# Shaping a nanobody against TsaE

The target is the tRNA threonylcarbamoyladenosine biosynthesis protein TsaE from Myxococcia.

Target sequence: MQRRNLDEAGSMALARALGGVLAGGEVVFLFGPLGAGKTTFVRALAPALGLDAPERVCSPTFTVCMVHPGRIPLVHVDLYRLGEAGPAGAASAAFEALDLDALLEDLTVPAVLVVEWPEHHPDPPEDRLEIRLAYGDADGRDLAARATGPTAAARLAAWEKAVGS

Starting nanobody, numbered sequentially: QVQLVESGGGLVQAGGSLRLSCAASGAPISRMSVTWFRQAPGKEREFVAAVKYKGGKTTYLPSVKGRFTISRDNAKNTVYLQMSSLKPEDTAVYYCGGLLFEEGPVVVVKLYWGQGTQVTVSS

The two are predicted to dock like this:
């Protein structure tokens, strides 16, 4: 999927449509520079998951992970502090300490895992949806999305159908 | 403010024992998954042992399994690493890292690091 020069409303509409096709168990990697709208994108997709408190989706300040309960739980991870602000060589060790697989297994239903700054993920899951936000012309944003495995490919196709052509 | 402070390092002969402490302040250790790491000169930081917040499951680096034991003492707000049968290759700065699980309408997980304690094993 490729979209160019989205305004905020356009980006939020894409995010809402994505939330509508997620079922739980998906991994979503959000790439982009600081201020590209990654957290705004997550806030827009989150209501469709039936979270108990969707208004609590926010950019983590000193946090690495937030677990949002609901119909489809959201595990929201920001790896910025592991890579950019952490001790040298600490990213793999700190990520091991987070133990995302155990967090996901402890939930009673499959969650959506959303990872911001996934460049710092030491062992990315092979089946993931990758979304890249970039600055476009003027105040616009470019969005590119690709799938790396069969679950992500099915969701990408459903997302493309939901947003039409 | 939440802090983790390591102590108990020092110089010990090969075959000897040390107990490292990771003392928490500002939050209960009972709400943390705690991991010990080590970093030898010129090497990257290496996982050593962990104890999970929920269920208390422990895991170990294969080369230390059977020699090192991680344990939690909630009354002292401290996680220990009991090291025995120490070898020169165990020489490193040892760090504890803690993932604090704050319950609420949303579970929030925060990461804290200690400053490290030196362990030196002489042959």
């Amino acid at each position: 999927m490729q979209r160019r020069n989205l305004d905020e409303a356009g980006s939020m509409a894409l995010a809402r449509a994505l939330g509508g096709v997620l079922a739980g168990g998906e991994v979503v990697f959000l790439f982009g520079p600081l201020g590209a709208g990654k957290t705004t994108f997550v806030r827009a997709l989150a209501p469709a998951l039936g979270l108990d408190a969707p208004e609590r989706v926010c950019s983590p300040t000193f946090t690495v992970c937030m677990v949002h309960p609901g119909r489809i739980p959201l595990v929201h991870v920001d790896l910025y502090r592991l890579g950019e602000a952490g001790p040298a060589g600490a990213a793999s060790a700190a990520f091991e300490a987070l133990d995302l697989d155990a967090l996901l297994e402890d939930l009673t239903v499959p969650a959506v895992l959303v990872v911001e700054w996934p460049e710092h993920h030491p062992d990315p899951p092979e089946d993931r949806l990758e979304i890249r936000l970039a600055y476009g012309d003027a105040d616009g944003r470019d969005l590119a999305a690709r799938a790396t495995g069969p679950t992500a490919a099915a969701r990408l196709a459903a997302w493309e159908k939901a947003v039409g052509s | 403010q939440v802090q983790l402070v390591e102590s108990g390092g020092g110089l010990v002969q090969a075959g000897g024992s040390l107990r490292l402490s990771c003392a928490a302040s500002g939050a209960p250790i009972s709400r943390m998954s705690v991991t010990w790491f080590r970093q030898a000169p010129g090497k990257e930081r290496e996982f050593v042992a962990a104890v999970k917040y929920k269920g208390g499951k422990t895991t170990y680096l294969p080369s230390v399994k059977g020699r090192f034991t991680i344990s939690r003492d909630n009354a002292k707000n401290t996680v220990y690493l009991q090291m025995s049968s120490l070898k020169p290759e165990d020489t490193a700065v040892y760090y504890c890292g803690g993932l604090l699980f704050e319950e609420g309408p949303v579970v929030v997980v925060k990461l804290y690091w200690g400053q490290g304690t030196q362990v030196t094993v002489s042959s």

All structures and changes in binding described here are computational predictions, and none has been checked by experiment.

## The CDR3 strand and its flanks

What does Val108→Gly do in the binder's CDR3?

Result: Predicted binding is reduced. Val108 lies in a stretch that pairs backbone to backbone with a target strand, and it rests on target Thr63. Glycine only grazes that surface, and its flexibility probably loosens the pairing. The starting design remains the parent, the best design so far and the basis for the next variant.

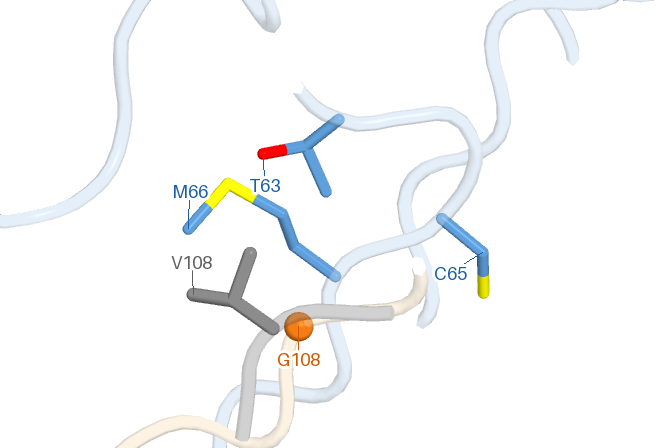
Val108→Gly, with the old residue in gray, the new in orange, and target Thr63, Cys65 and Met66 in blue. Only one of the repeated predictions is pictured each time, with dashes for its possible hydrogen bonds; some don't hold up in repeat predictions, and the text doesn't count them.

How does Tyr53→Arg/Leu99→Phe, spanning CDR2 and CDR3, compare?

Result: Predicted binding is essentially unchanged, so the parent stays. Neither residue at binder position 53 makes steady contact. Phe99 keeps leucine's contacts with target Ala97 and Leu98 and adds Val64, Leu82 and Ala94, yet the wider reach brings no net gain.

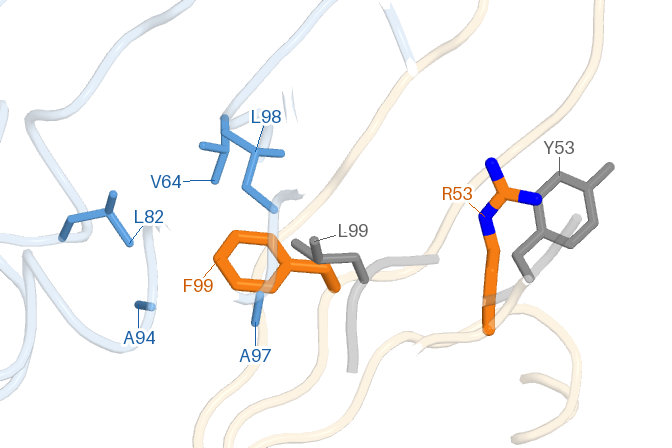
Tyr53→Arg/Leu99→Phe, with target Val64, Leu82, Ala94, Ala97 and Leu98.

What about Val106→Ile/Lys110→His, along the CDR3 strand?

Result: This pair also leaves predicted binding about the same and is set aside. Ile106 touches target Arg56 and His68 but loses valine's contact with Met66. His110 settles against target Thr63, which lysine only brushes.

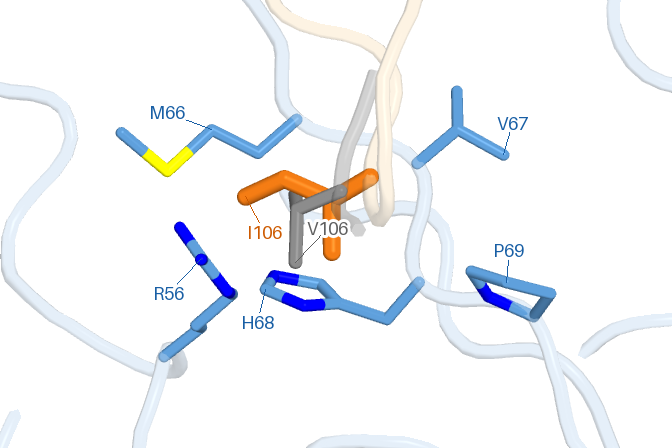
Val106→Ile, with target Arg56, Met66 and His68.

What follows from Phe101→Tyr/Leu111→Trp, both in CDR3?

Result: Predicted binding is improved, and this variant becomes the parent. Tyr101 keeps the contact with target Leu103 and adds hydrogen bonds to the backbone of Ala97 and Leu98. Where Leu111 meets target Val64, the broader tryptophan reaches the helical residues Leu82 and Ala94. Either edit could be responsible.

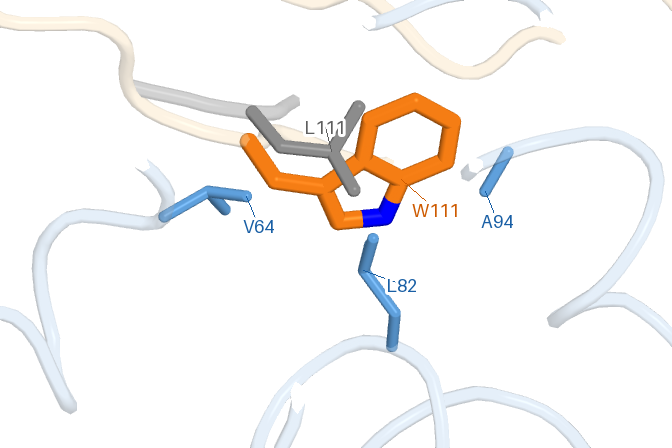
Leu111→Trp, with target Val64, Leu82 and Ala94.

How does this parent respond to Val106→Ile/Lys110→Asn?

Result: The pair improves predicted binding, and both edits are carried forward. Ile106 meets the same target residues as valine. Lys110 simply leans on target Thr63, whereas asparagine hydrogen-bonds to it and touches Phe62. Target Phe62 also gains a backbone hydrogen bond with binder Trp111 and a contact with binder Tyr112, so longer strand pairing may explain the gain.

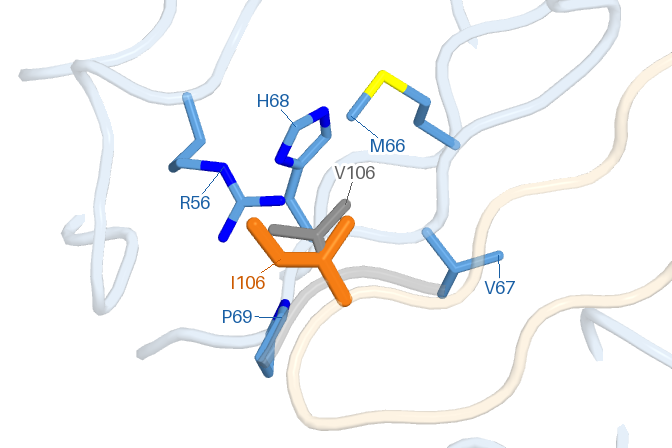
Val106→Ile, with target Arg56 and Met66 through Pro69.

## Side chains along the paired strands

What happens with Ile106→Leu/Val109→Ala?

Result: Predicted binding is greatly reduced. Leu106 loses target Met66. Ala109 keeps its backbone hydrogen bonds but gives up valine's packing against target Cys65 and Leu98, and the pairing with Phe62 goes too. Alanine may leave a hydrophobic gap, though the two edits cannot be separated.

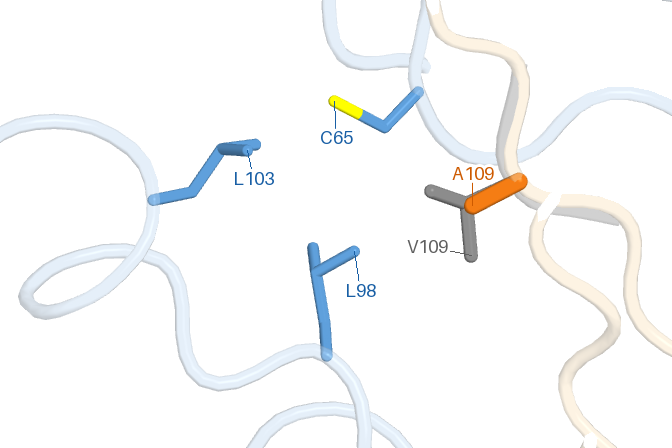
Val109→Ala, with target Cys65, Leu98 and Leu103.

Where does Ile106→Val/Asn110→Gly lead?

Result: It reduces predicted binding. Val106 retains isoleucine's partners, but Gly110 has no amide side chain to bond with target Thr63, and binder Trp111 and Tyr112 both let go of target Phe62. The contacts point toward position 110 as the likelier cause.

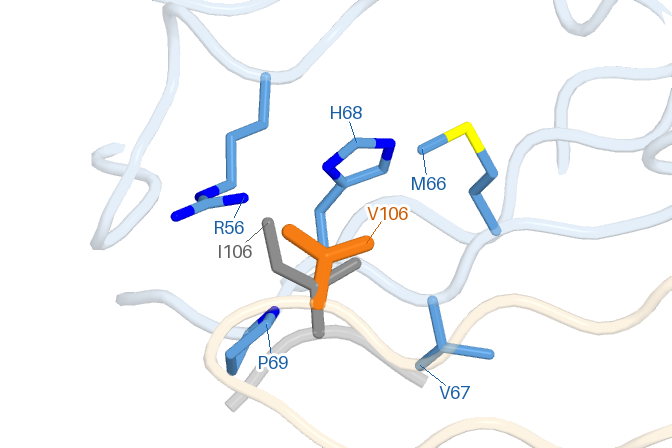
Ile106→Val, with target Arg56, Met66 and His68.

And if the pair is Ile106→Val/Trp111→Leu?

Result: Again, predicted binding is reduced. Position 106 keeps its contacts. Leu111 preserves the backbone bond to target Phe62 and still touches Val64, but no longer reaches Arg81, Leu82 or Ala94. This suggests that tryptophan's broad ring usefully bridges the target's strand and helices.

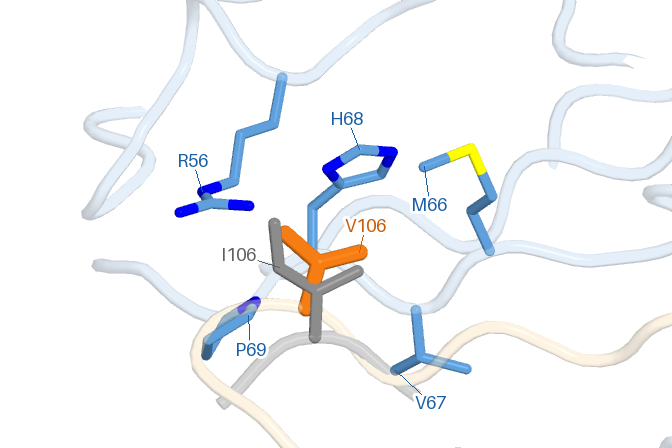
Ile106→Val, with target Arg56 and Met66 through Pro69.

What is the effect of Ile106→Thr/Val109→Met?

Result: Predicted binding is reduced, despite a new hydrogen bond from Thr106 to target His68. Met109 trades target Leu98 for Leu103, while binder Leu99, Tyr101 and Val107 each lose a contact. The longer side chain may be unsettling its neighbours.

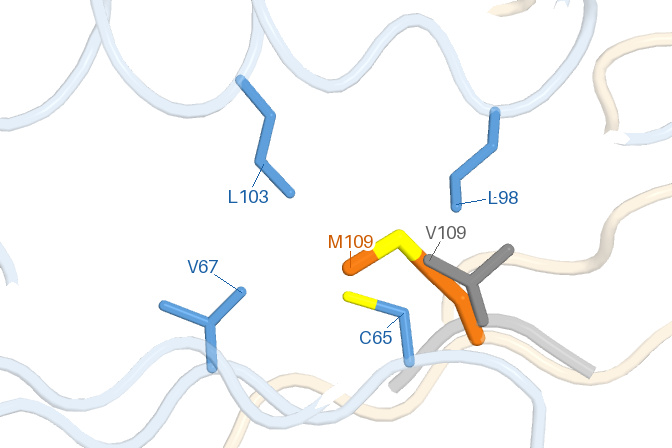
Val109→Met, with target Cys65, Val67, Leu98 and Leu103.

## Between the target's strand and helices

How does Leu99→Phe fare alone on the current parent?

Result: Here it reduces predicted binding. Phenylalanine again adds target Val64, Leu82 and Ala94, but binder residues 110 to 112 lose their hold on target Phe62. The earlier, neutral variant containing Phe99 has leucine at 111, so the ring may now be competing with Trp111 for the same patch.

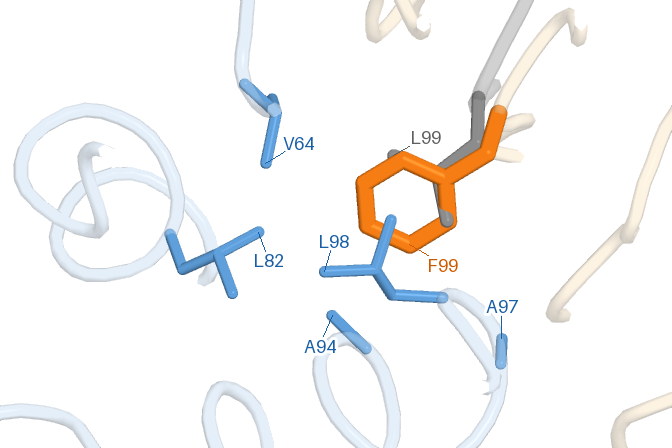
Leu99→Phe, with target Val64, Leu82, Ala94, Ala97 and Leu98.

What if bulk shifts along the strand, as in Val109→Phe/Trp111→Val?

Result: A large reduction in predicted binding follows. Phe109 adds target Leu103 to valine's partners, but Val111 loses target Arg81, Ala94 and the backbone bond to Phe62. A ring at 109 apparently cannot replace one at 111, and may itself crowd the strand.

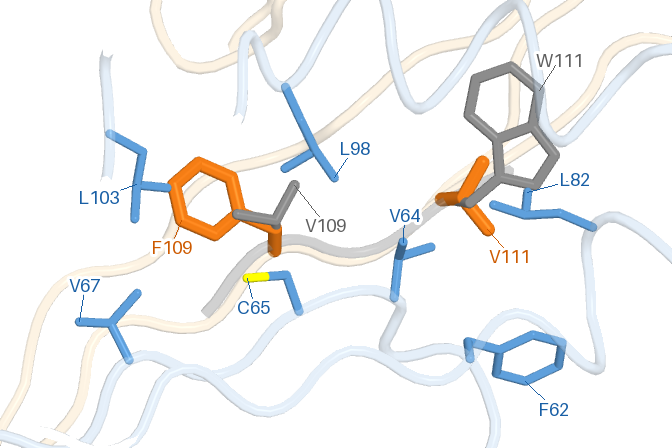
Val109→Phe/Trp111→Val, with target Phe62, Val64, Cys65, Leu82, Leu98 and Leu103.

Over in CDR1, what does Thr35→Ile do?

Result: Predicted binding is improved, and Ile35 joins the parent. Threonine scarcely reaches target Ala97, while the larger, nonpolar isoleucine sits against it, a plausible match for alanine's methyl group. Binder Ser33 also gains a contact with that alanine and a hydrogen bond to its backbone.

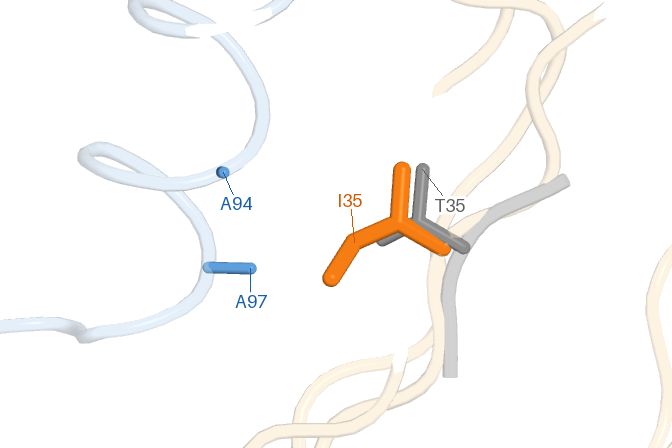
Thr35→Ile, with target Ala94 and Ala97.

How does the CDR3 strand respond to Ile106→Phe/Val109→Ile?

Result: This variant has reduced predicted binding. Phe106 keeps target Arg56 but leaves Met66 and His68 for Ala53 and Pro69. Ile109 retains valine's contacts and adds target Leu103. The cost could come from moving off the target strand at 106 or from extra bulk at 109.

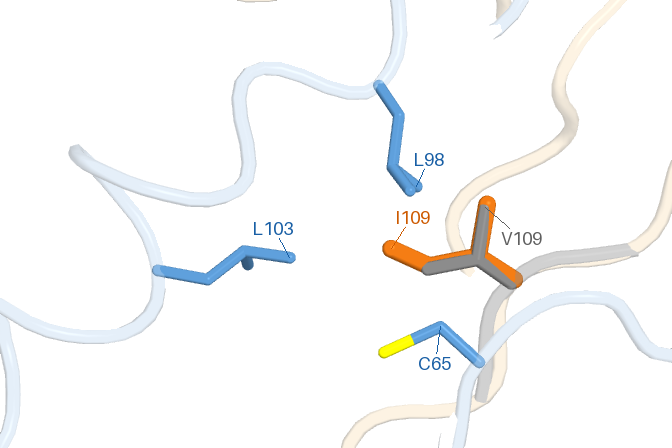
Val109→Ile, with target Cys65, Leu98 and Leu103.

What comes of Tyr101→Phe/Val109→Ala?

Result: Predicted binding is sharply reduced. Without a hydroxyl, Phe101 loses the hydrogen bonds to target Ala97 and Leu98. Ala109 once more loses the packing against target Cys65 and Leu98, a feature that both alanine variants share.

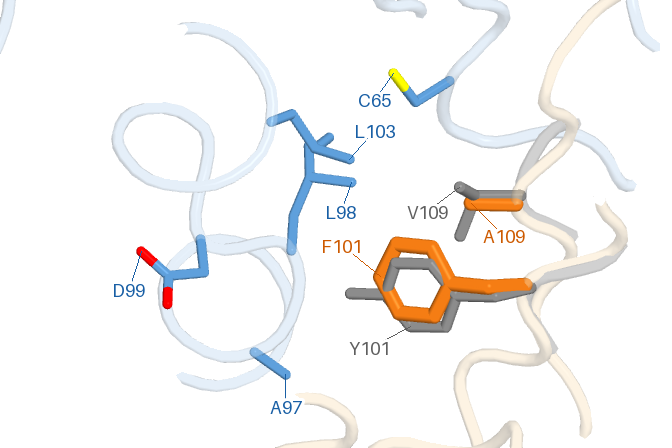
Tyr101→Phe/Val109→Ala, with target Cys65, Ala97, Leu98 and Leu103.

## The target's loops and the surface around Ala97

What does Asn110→Ile/Tyr112→Phe change at the end of CDR3?

Result: Predicted binding is reduced. Ile110 cannot make asparagine's side-chain hydrogen bond to target Thr63, and neither new residue holds steadily against target Phe62. This loop appears to favor a polar group at one or both positions.

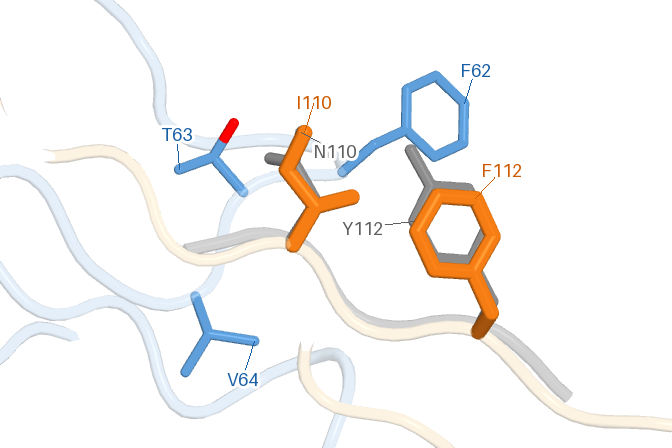
Asn110→Ile/Tyr112→Phe, with target Phe62, Thr63 and Val64.

How do two amides in CDR3, Leu99→Gln/Pro105→Asn, compare with the parent?

Result: They reduce predicted binding greatly. Gln99 keeps leucine's partners and adds hydrogen bonds to the backbone of target Ala94 and Leu98, but binder Tyr101 and Ile106 each lose a contact. Position 105 hardly meets the target either way. Burying an amide may cost more than its bonds repay, or the loop may need proline's rigidity.

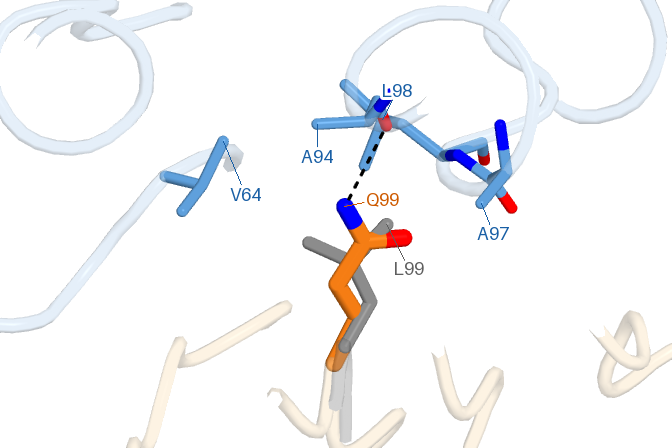
Leu99→Gln, with target Val64, Ala94, Ala97 and Leu98.

What does Tyr101→Phe do by itself?

Result: Predicted binding is about unchanged, and the parent keeps tyrosine. The hydrogen bonds disappear, but the ring lies against target Leu98 and Leu103. The hydroxyl thus seems dispensable, which points to Ala109 for the large loss and Trp111 for the gain in the earlier pairs involving position 101.

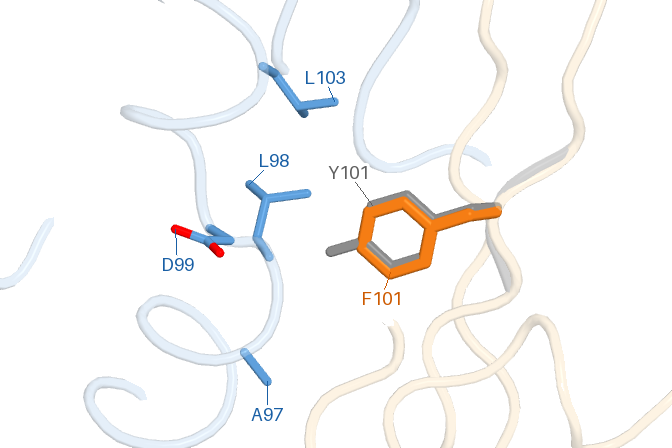
Tyr101→Phe, with target Ala97, Leu98, Asp99 and Leu103.

What happens with Ile35→Leu/Pro105→Tyr, in CDR1 and CDR3?

Result: Predicted binding is effectively unchanged, so neither edit is kept. Leu35 holds target Ala97 and adds Ala93, while Tyr105 reaches target Asp52 and Pro69, where proline makes little contact. Proline appears replaceable, making Gln99 the likelier source of the amide pair's loss.

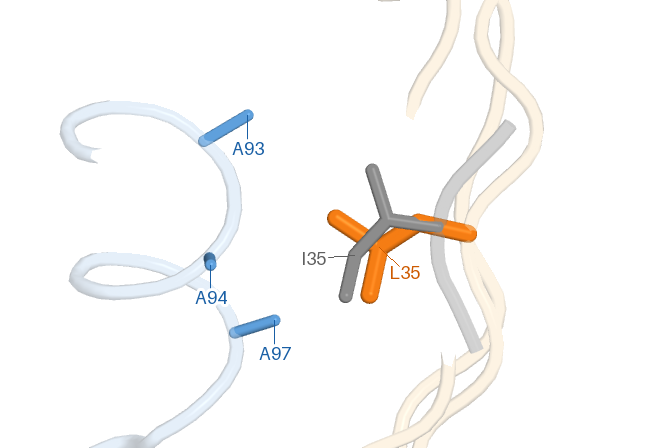
Ile35→Leu, with target Ala93, Ala94 and Ala97.

## The interface as a whole

The best design carries Thr35→Ile/Phe101→Tyr/Val106→Ile/Lys110→Asn/Leu111→Trp. Its predicted binding is greatly improved over the start, and its interface is modelled with confidence.

Final sequence: QVQLVESGGGLVQAGGSLRLSCAASGAPISRMSVIWFRQAPGKEREFVAAVKYKGGKTTYLPSVKGRFTISRDNAKNTVYLQMSSLKPEDTAVYYCGGLLYEEGPIVVVNWYWGQGTQVTVSS

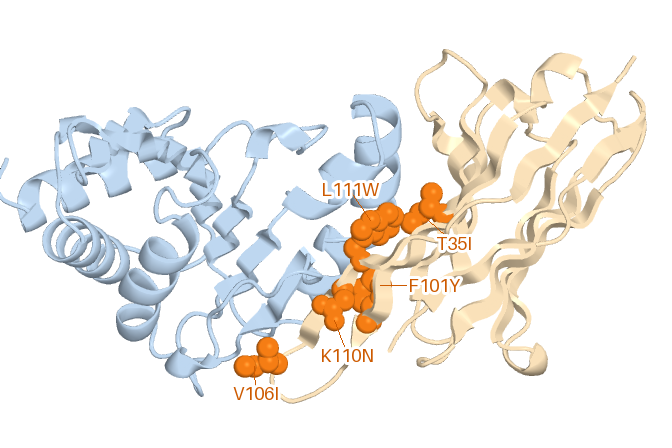
The final complex, with the target in pale blue, the binder in pale orange and side chains that differ from the start as orange spheres.

The predictions favor a CDR3 that pairs with the target from Phe62 to Val67 through the backbone of binder residues 107, 109 and 111. Along that strand they favor valine at 108 and 109, asparagine at 110 to bond with target Thr63, and tryptophan at 111 to reach the helices. Isoleucine at 106 and tyrosine at 112 complete the stretch, though most of these preferences rest on paired edits.

Around target Ala97, Leu98 and Leu103, they favor an aliphatic side chain at binder position 35, leucine at 99 and an aromatic ring at 101. Binder Lys52 and Lys54 add modelled salt bridges to nearby acidic residues, although no variant tests them.

The predictions argue against glycine in the strand, smaller or larger side chains at 109, a smaller one at 111, and glutamine or phenylalanine at 99 alongside Trp111. Extra contacts and hydrogen bonds do not by themselves improve predicted binding, especially when they displace existing ones.